# Substitutions in an antibody Fv modelled against RlpA

An arginine in a short helix, flanked by a histidine and a lysine, distinguished this site on the probable endolytic peptidoglycan transglycosylase RlpA from Sphingobacteriaceae. All structures and binding effects described here were computed, and would require confirmation by experiment.

Target sequence: MKYFLLLSFCLVFTQVKAQRSGPSNDPDNIEKTVLATYYHRKFEGRRTSSGVKYRAKQLTAAHRTLPMGTLITVTNPDNGKSVIVKVNDRGPFSKKLAIDLSESAAKQIGIYHKGIASVNLNYTLE

Starting Fv: VH: EVQLVESGGGLVQPGGSLRLSCAASGFTFSYGLIHWVRQAPGKGLEWVAGILTDKGNTYYADSVKGRFTISADTSKNTAYLQMNSLRAEDTAVYYCARELIFGRIYEFYWGQGTLVTVSS VL: DIQMTQSPSSLSASVGDRVTITCRASQDIKDDLAWYQQKPGKAPKLLISWADSLESGVPSRFSGSGSGTDFTLTISSLQPEDFATYYCQQYDDFTVTFGQGTKVEIK

Co-folded model of the target and the binder:
């Protein structure tokens, strides 16, 4: 790493305090593996918790606690496909599920025929 | 355990009114649908009404539209069916049911039913 | 409302028989179809969802097939506990409607 001389003796500051660079050290950048599902088509046009209508063709999601408008990168680890969804609704209210995707988001990452899948979420808190 | 318990059934005269209740436990009404489904003696299942419990949207079978009102009180975890202008053909066991549908998951939980008899 | 027409209304069969029940929807419901078994004095029991997906604990002699408007429930070898009334139900919209039922009786 350094080398210092410096310093280190001196010098100075490569303590156990981790060097902060890039997204890997950002405390607001979250990565999780969770169970996901998606909306049934009959919910088309139903008003979401944010007040806008659910549209199966838009890339959106329901989440219990993330702020409305949060962008989440959702990756299916089985095939490596990803989609970015915008949180516009609350739920799912099953304790095992973390996110409900729109139908188009589920199709784009290849989980539509499975119904429930393990996915990776990546997002930044504000 | 998910449980639905109907109450409020009984004997009523034609043209009368009755209010059914459906008390839920083991889940909250914050997501999904509650339905009323009836079964006349010796007859099949007939869907009557449904409600999206988080938004309050309601749906009715043509046979009861204008006479029955479905509602839910999420603070009491209870759904209701107000039945007005009752007719002999409304005589049935009334089931409360909870529908869950998301992804490729479908669940439909039934209560035990409550009997409504409309007779002079 | 989406109308569900079930056939036959009743049938007589013996233990070991293959039983087939049909259900037709008045419009395309994709695979948004469930099958229920009901015994006298009891609430219906969900057997199959998504036209062909067996519920947990349902014996493998039950199977479902179809999509669109035409659906079939099959019991490959009828058992004594299978004498009951069977219903199809659509859930493609919020007005979840049922077929008229098929009573399976012992011959």
């Amino acid at each position: 790493m350094k080398y210092f001389l410096l310093l280190s003796f001196c010098l100075v500051f490569t303590q156990v305090k981790a060097q902060r660079s890039g997204p890997s050290n950002d405390p607001d950048n979250i990565e999780k593996t969770v169970l996901a599902t998606y909306y049934h088509r009959k919910f088309e046009g139903r008003r979401t918790s944010s007040g806008v209508k659910y549209r199966a063709k838009q890339l959106t999601a329901a989440h219990r606690t993330l702020p409305m408008g949060t962008l989440i990168t959702v990756t299916n680890p089985d095939n490596g496909k990803s989609v970015i969804v915008k949180v516009n609704d609350r739920g799912p209210f099953s304790k095992k599920l973390a996110i409900d995707l729109s139908e188009s988001a589920a199709k784009q990452i290849g989980i539509y025929h499975k119904g429930i899948a393990s996915v990776n979420l990546n997002y930044t808190l504000e | 355990e998910v449980q639905l318990v109907e109450s409020g059934g009984g004997l009523v005269q034609p043209g009368g009114s009755l209010r059914l209740s459906c008390a839920a436990s083991g889940f909250t009404f914050s997501y999904g649908l509650i339905h009323w489904v009836r079964q006349a003696p010796g007859k099949g299942l007939e869907w009557v009404a449904g409600i999206l419990t988080d938004k309050g949207n309601t749906y009715y079978a043509d046979s009861v539209k204008g006479r029955f009102t479905i509602s839910a009180d999420t603070s009491k975890n209870t759904a209701y069916l107000q039945m007005n202008s009752l007719r002999a053909e409304d005589t049935a066991v009334y089931y409360c049911a909870r529908e869950l549908i998301f992804g490729r998951i479908y669940e439909f939980y039934w209560g035990q039913g409550t009997l409504v008899t409309v007779s002079s | 409302d989406i109308q569900m027409t079930q056939s036959p209304s009743s049938l007589s069969a013996s233990v070991g028989d293959r039983v087939t029940i049909t259900c037709r929807a008045s419009q395309d419901i994709k695979d948004d179809l469930a099958w229920y078994q009901q015994k006298p004095g009891k609430a219906p029991k969900l057997l199959i969802s998504w036209a062909d997906s067996l519920e947990s604990g349902v014996p493998s002699r039950f199977s479902g097939s179809g999509s669109g408007t035409d659906f079939t429930l099959t019991i490959s070898s009828l058992q004594p506990e299978d004498f009951a009334t069977y219903y199809c139900q659509q859930y493609d919209d919020f007005t979840v409607t049922f077929g008229q039922g098929t009573k399976v009786e012992i011959k």

Numbering is sequential along each chain. Binder residues are marked VH or VL, and unmarked residues belong to the target.

In the starting model, VL faced His40 and the helical residues Arg41, Lys42 and Phe43. The third VH binding loop, CDR-H3, lay along the strand carrying Thr37 and Tyr38, while CDR-H1 reached Phe93 and CDR-H2 reached Arg46 and Thr48. Each variant was made from, and compared with, the best design so far, termed the current lead.

## VL p.Asp32Glu

The predicted outcome of VL p.Asp32Glu was a large loss of binding. In CDR-L1, the aspartate had hydrogen-bonded to His40 and formed a salt bridge with Arg41. The variant could not be placed reliably on the target. Glutamate keeps the charge but is one methylene longer, suggesting that the carboxylate's position mattered.

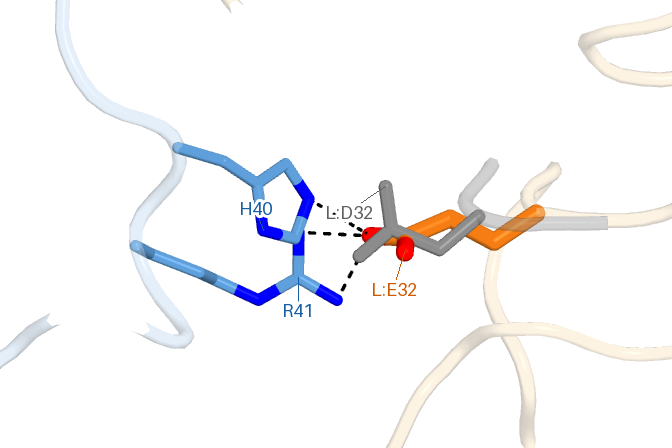
VL p.Asp32Glu near His40 and Arg41, with the old side chain in gray, the new one in orange and target residues in blue. In every panel, a dashed line is a polar contact in that particular model; the discussion ignores those that don't recur across predictions.

## VL p.Lys30Tyr

Variant VL p.Lys30Tyr behaved in the model as a severely compromised binder. The CDR-L1 lysine had rested against Arg41 despite their shared positive charge. Tyrosine removed that potential repulsion, yet no dependable complex emerged. A rigid ring may have fitted less readily than the flexible lysine, and the starting design was kept.

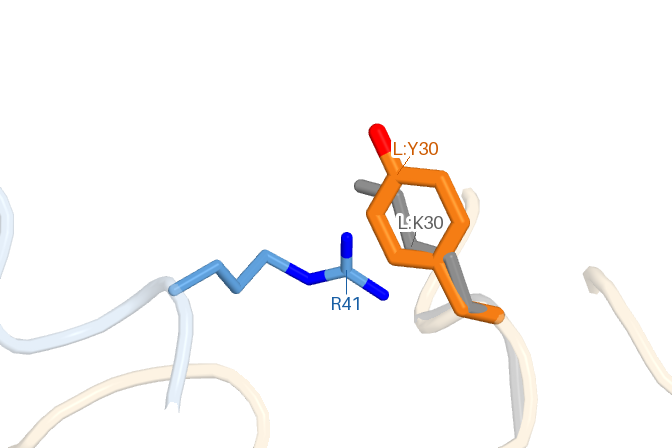
VL p.Lys30Tyr near Arg41, with the variant overlaid on the earlier pose.

## VH p.Asp54Ser

Predicted binding after VH p.Asp54Ser improved. This CDR-H2 position gave up a salt bridge with Arg46, and the serine lay against Phe93 instead. VH Thr28 gained packing and a backbone hydrogen bond at Phe93, and VH Tyr31 reached Pro92. Meanwhile, VH Ile101 left Lys42 and Phe43, and VH Arg104 left Gly115.

A small, neutral side chain may have let VH settle against the Phe93 loop, outweighing the lost charge pair. This variant became the current lead.

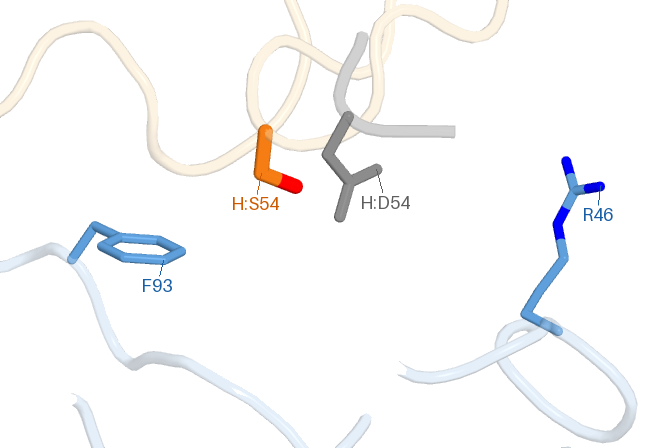
VH p.Asp54Ser with Arg46 and Phe93.

## VH p.Phe102Leu

Following VH p.Phe102Leu, the target was expected to be bound better than by the current lead. Both the old and new CDR-H3 side chains contacted Thr37, Leu97 and Ile116, so the contacts alone did not explain the gain. The smaller leucine perhaps fitted this largely aliphatic patch more comfortably. It was carried forward alongside VH Ser54.

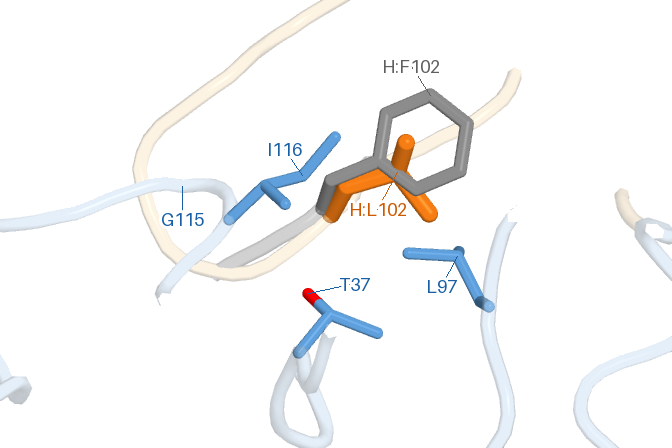
VH p.Phe102Leu with Thr37, Leu97, Gly115 and Ile116.

## VL p.Asp31Ser and VL p.Phe94Leu

Taken together, VL p.Asp31Ser and VL p.Phe94Leu appeared to disfavor predicted binding strongly. In the current lead, VL Asp31 formed a salt bridge with Arg41, and VL Phe94 in CDR-L3 lay against Lys42, Phe43 and Arg46. The variant had no trustworthy binding mode. Removal of the charge, loss of the aromatic surface or both could have been responsible, and neither substitution was kept.

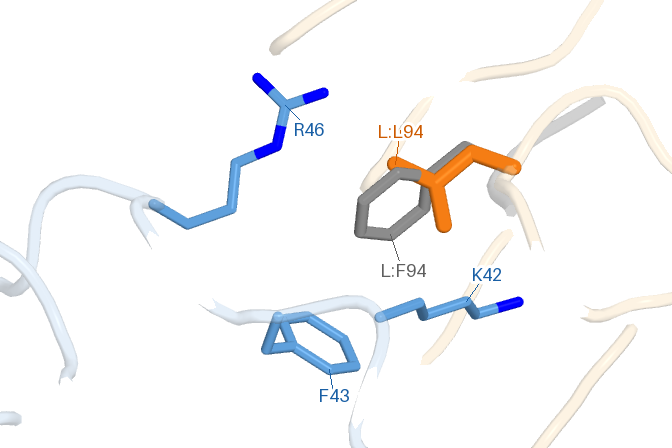
VL p.Phe94Leu near Lys42, Phe43 and Arg46, with the variant overlaid on the earlier pose.

## VH p.Lys55Arg

The computed outcome of VH p.Lys55Arg was no real change in binding. Like the lysine, the arginine in CDR-H2 hydrogen-bonded to Ser49 and formed a salt bridge with Asp89. Either long, positively charged side chain apparently served these partners, and the current lead retained lysine.

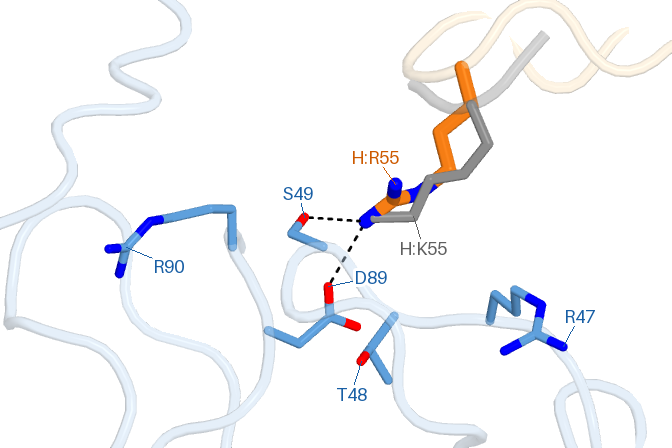
VH p.Lys55Arg with Arg47, Thr48, Ser49, Asp89 and Arg90.

## VH p.Tyr59Asn

Variant VH p.Tyr59Asn was modelled as a much poorer binder. The CDR-H2 tyrosine had hydrogen-bonded to Arg46, whereas asparagine made no persistent target contact. VH Lys55 also lost its bond to Ser49, VH Leu102 left Ile116 and VL Phe94 left Lys42, although VH Leu33 gained contact with Phe43. Asparagine was probably too short to reach Arg46, with consequences across the interface, and it was discarded.

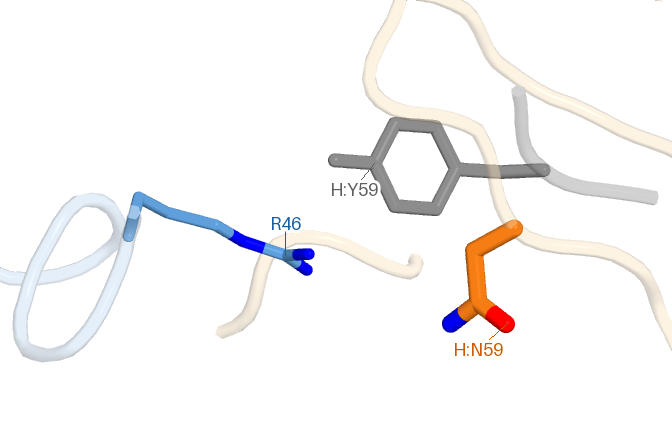
VH p.Tyr59Asn near Arg46.

## VH p.Leu52Phe

Predicted binding after VH p.Leu52Phe deteriorated. Leucine and phenylalanine at this CDR-H2 position each rested on Phe43, so the contacts offered no clear explanation. The ring found no additional partner and may have been too bulky for the space. Leucine was retained.

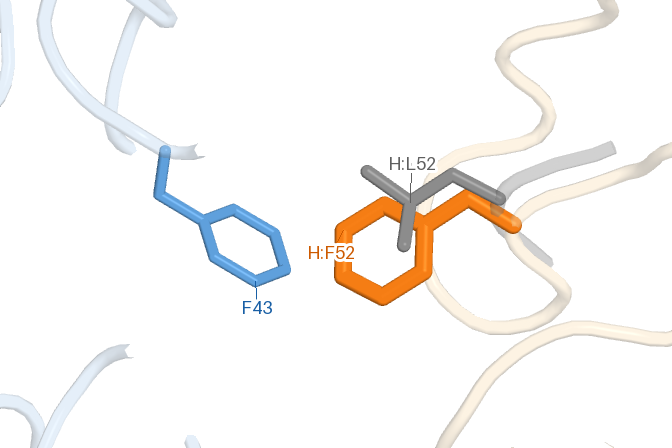
VH p.Leu52Phe beside Phe43.

## VH p.Ile105Phe

Following VH p.Ile105Phe, the target was predicted to be bound less well than by the current lead. The CDR-H3 isoleucine had packed against Gly115, which phenylalanine only grazed. A new hydrogen bond from VH Tyr31 to Asp100 did not compensate. Because glycine presents only backbone, a compact aliphatic group may have approached it more easily. The substitution was dropped.

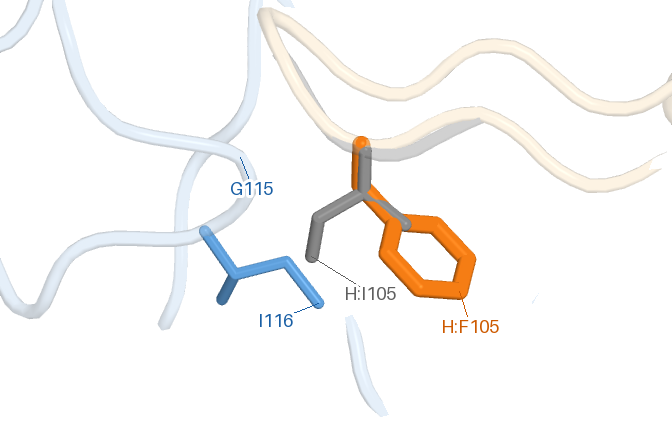
VH p.Ile105Phe with Gly115 and Ile116.

## VH p.Tyr31Ile

Taken on its own, VH p.Tyr31Ile appeared highly unfavorable for modelled binding. The CDR-H1 tyrosine had spanned Pro92, Phe93 and Ser94, while isoleucine contacted Phe93 and Ser94 but missed Pro92. It plausibly covered less of the loop without offering a polar group in exchange. The current lead was unchanged.

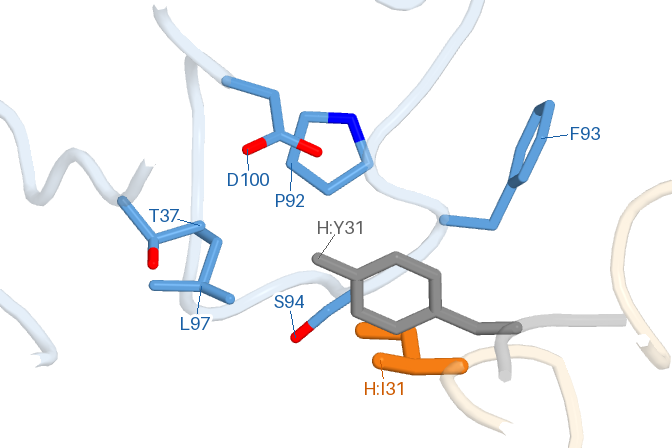
VH p.Tyr31Ile with Thr37, Pro92, Phe93, Ser94, Leu97 and Asp100.

## VH p.Thr28Asp and VH p.Leu52Phe

The predicted outcome of combining VH p.Thr28Asp with VH p.Leu52Phe was a loss of binding. The CDR-H1 threonine had only brushed Phe93 and Ser94, whereas aspartate packed against Ser94 and hydrogen-bonded to the Lys95 backbone. VH Phe52 again met Phe43. Elsewhere, VH Tyr31 gained a hydrogen bond to Asp100, but VH Gly103 lost its backbone pairing with Tyr38.

VH p.Leu52Phe had already been unfavorable alone, so the loss could not be assigned to the aspartate. The pair was not carried forward.

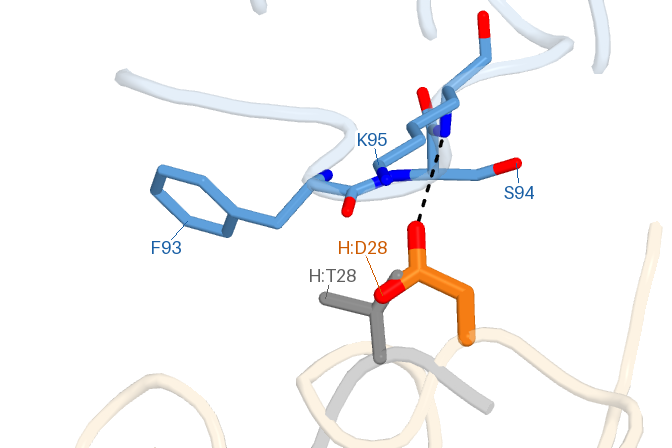
VH p.Thr28Asp with Phe93, Ser94 and Lys95.

## VH p.Glu99Asp

Variant VH p.Glu99Asp was computed to be a greatly weakened binder. The glutamate at the start of CDR-H3 had formed a salt bridge with Lys42, and with aspartate the complex could not be modelled with confidence. The shorter side chain probably held its charge too far from the lysine. Glutamate was kept.

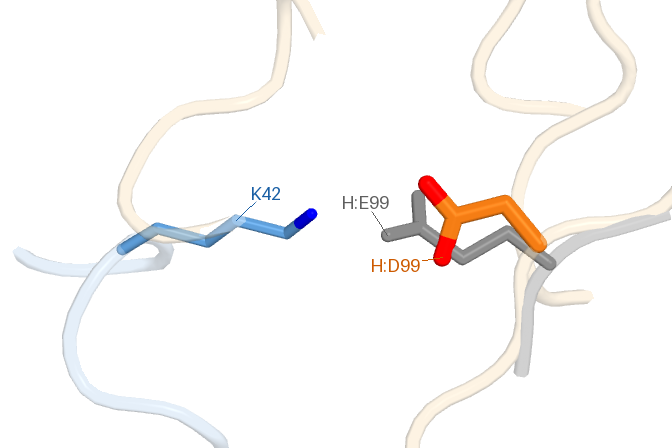
VH p.Glu99Asp near Lys42, with the variant overlaid on the earlier pose.

## VL p.Asp32His

Predicted binding after VL p.Asp32His deteriorated sharply. The hydrogen bond to His40 and salt bridge with Arg41 disappeared, the histidine found no lasting target partner, and the Fv adopted a different pose. Together with the glutamate result, this suggested that both the charge and the short reach of aspartate suited the position. It remained in the current lead.

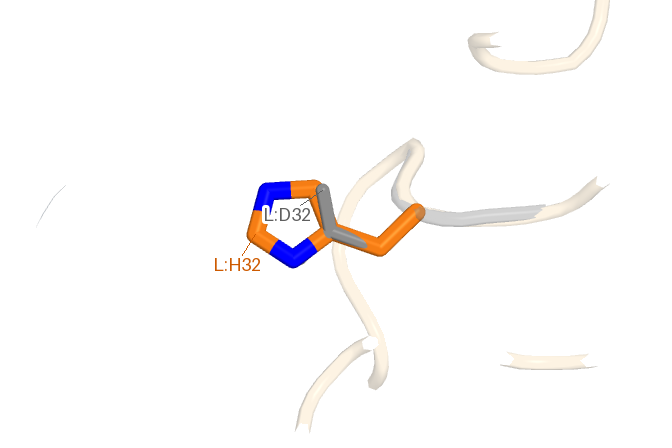
VL p.Asp32His, with the old binder overlaid on the new pose and no target residue near enough to draw.

## VH p.Tyr31Pro and VH p.Leu102Ile

Following VH p.Tyr31Pro and VH p.Leu102Ile, the target was expected to be bound far worse than by the current lead. The tyrosine had covered Pro92, Phe93 and Ser94, and the leucine had met Thr37, Leu97 and Ile116. No reliable pose was obtained. Proline restricts the backbone and isoleucine moves the side-chain branch inward, but this variant could not separate their effects and was set aside.

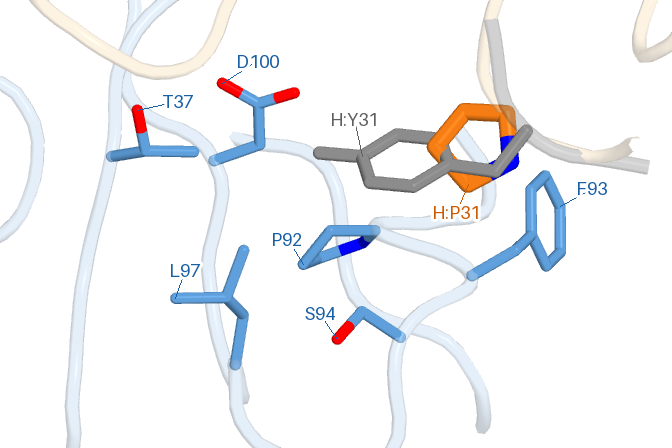
VH p.Tyr31Pro with Thr37, Pro92, Phe93, Ser94, Leu97 and Asp100, with the variant overlaid on the earlier pose.

## VH p.Leu102Ile

Taken on its own, VH p.Leu102Ile appeared to impair predicted binding severely. Isoleucine kept Thr37 and Ile116 but lost Leu97, and VH Arg104 lost a backbone hydrogen bond with Lys114. Leucine and phenylalanine, which branch farther from the backbone, had both reached Leu97, so shape probably mattered more than hydrophobicity alone.

Leucine was retained. Since isoleucine by itself caused a large loss, the preceding variant said little about proline.

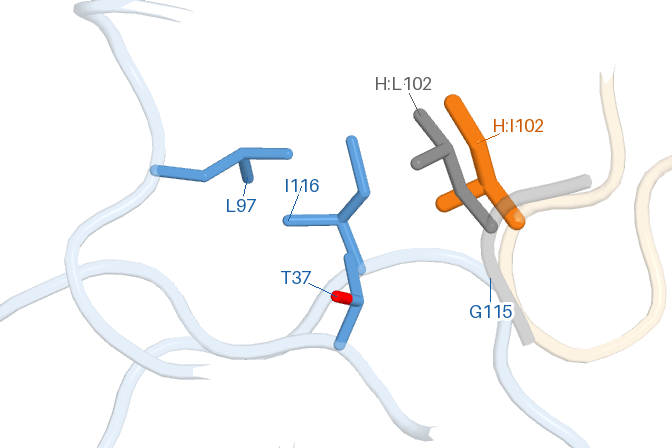
VH p.Leu102Ile with Thr37, Leu97, Gly115 and Ile116.

## VH p.Tyr31Asp and VH p.Asn57Tyr

The modelled outcome of VH p.Tyr31Asp with VH p.Asn57Tyr was a gain in binding. VH Asp31 gave up the tyrosine's packing on Pro92 and Ser94, kept Phe93, and hydrogen-bonded to the backbone of Phe93 and Ser94. In CDR-H2, VH Asn57 had made marginal contact with Arg46, and its replacement made equally marginal contact with Arg47. VH Thr28 gained packing against Ser94, as did VH Ser30 against Phe93.

Backbone hydrogen bonds may have compensated for the missing ring in a way isoleucine could not. Neither substitution was tested alone, however, so the gain belonged to the pair, which entered the current lead.

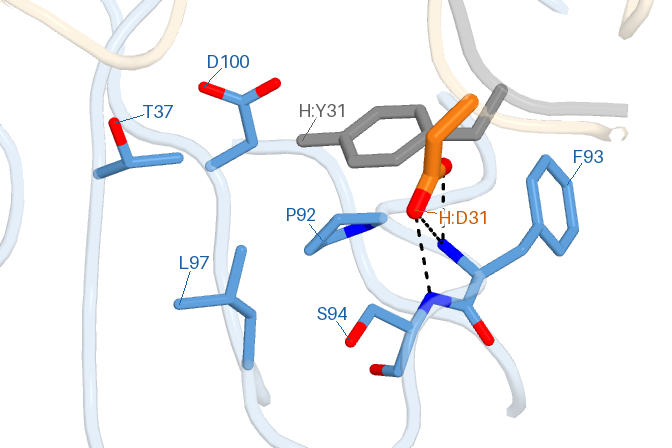
VH p.Tyr31Asp with Thr37, Pro92, Phe93, Ser94, Leu97 and Asp100.

## The resulting Fv

The best design overall carried VH p.Tyr31Asp, p.Asp54Ser, p.Asn57Tyr and p.Phe102Leu, with VL unchanged. It had a confidently modelled interface and was predicted to bind far better than the starting Fv.

Final sequence: VH: EVQLVESGGGLVQPGGSLRLSCAASGFTFSDGLIHWVRQAPGKGLEWVAGILTSKGYTYYADSVKGRFTISADTSKNTAYLQMNSLRAEDTAVYYCARELILGRIYEFYWGQGTLVTVSS VL: DIQMTQSPSSLSASVGDRVTITCRASQDIKDDLAWYQQKPGKAPKLLISWADSLESGVPSRFSGSGSGTDFTLTISSLQPEDFATYYCQQYDDFTVTFGQGTKVEIK

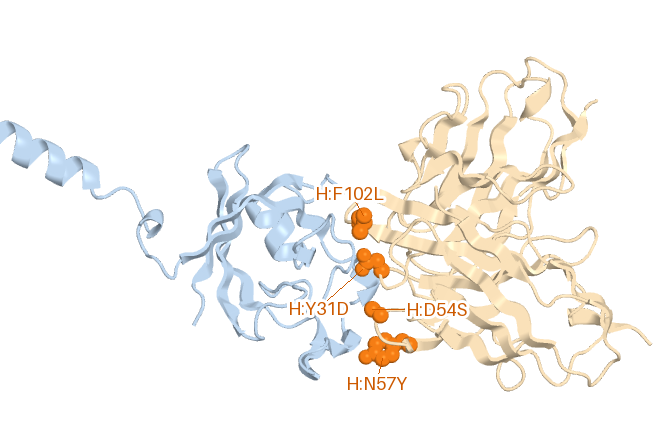
The final complex, with the target in pale blue, the binder in pale orange and the substituted side chains as orange spheres.

## What the predictions favored at this site

Around His40, Arg41 and Lys42, the predictions favored carboxylates of the appropriate length: aspartate at VL 32 and glutamate at VH 99. VL Asp31 and VL Asp92 also paired with Arg41, and VL Phe94 covered Lys42, Phe43 and Arg46, although none of these was tested alone. Tyrosine at VH 59 suited Arg46, and either lysine or arginine at VH 55 suited Ser49 and Asp89.

The patch formed by Thr37, Leu97 and Ile116 favored leucine at VH 102, beside the backbone bonds from VH Gly103 to Thr37 and Tyr38. The Phe93 loop favored a small, neutral serine at VH 54 and, in combination with VH Tyr57, a backbone-bonding aspartate at VH 31.

The predictions argued against aromatic replacements at VH 52, VH 105 and VL 30, isoleucine at VH 31 or VH 102, asparagine at VH 59 and histidine at VL 32. They also argued against treating aspartate and glutamate as interchangeable opposite the basic helix.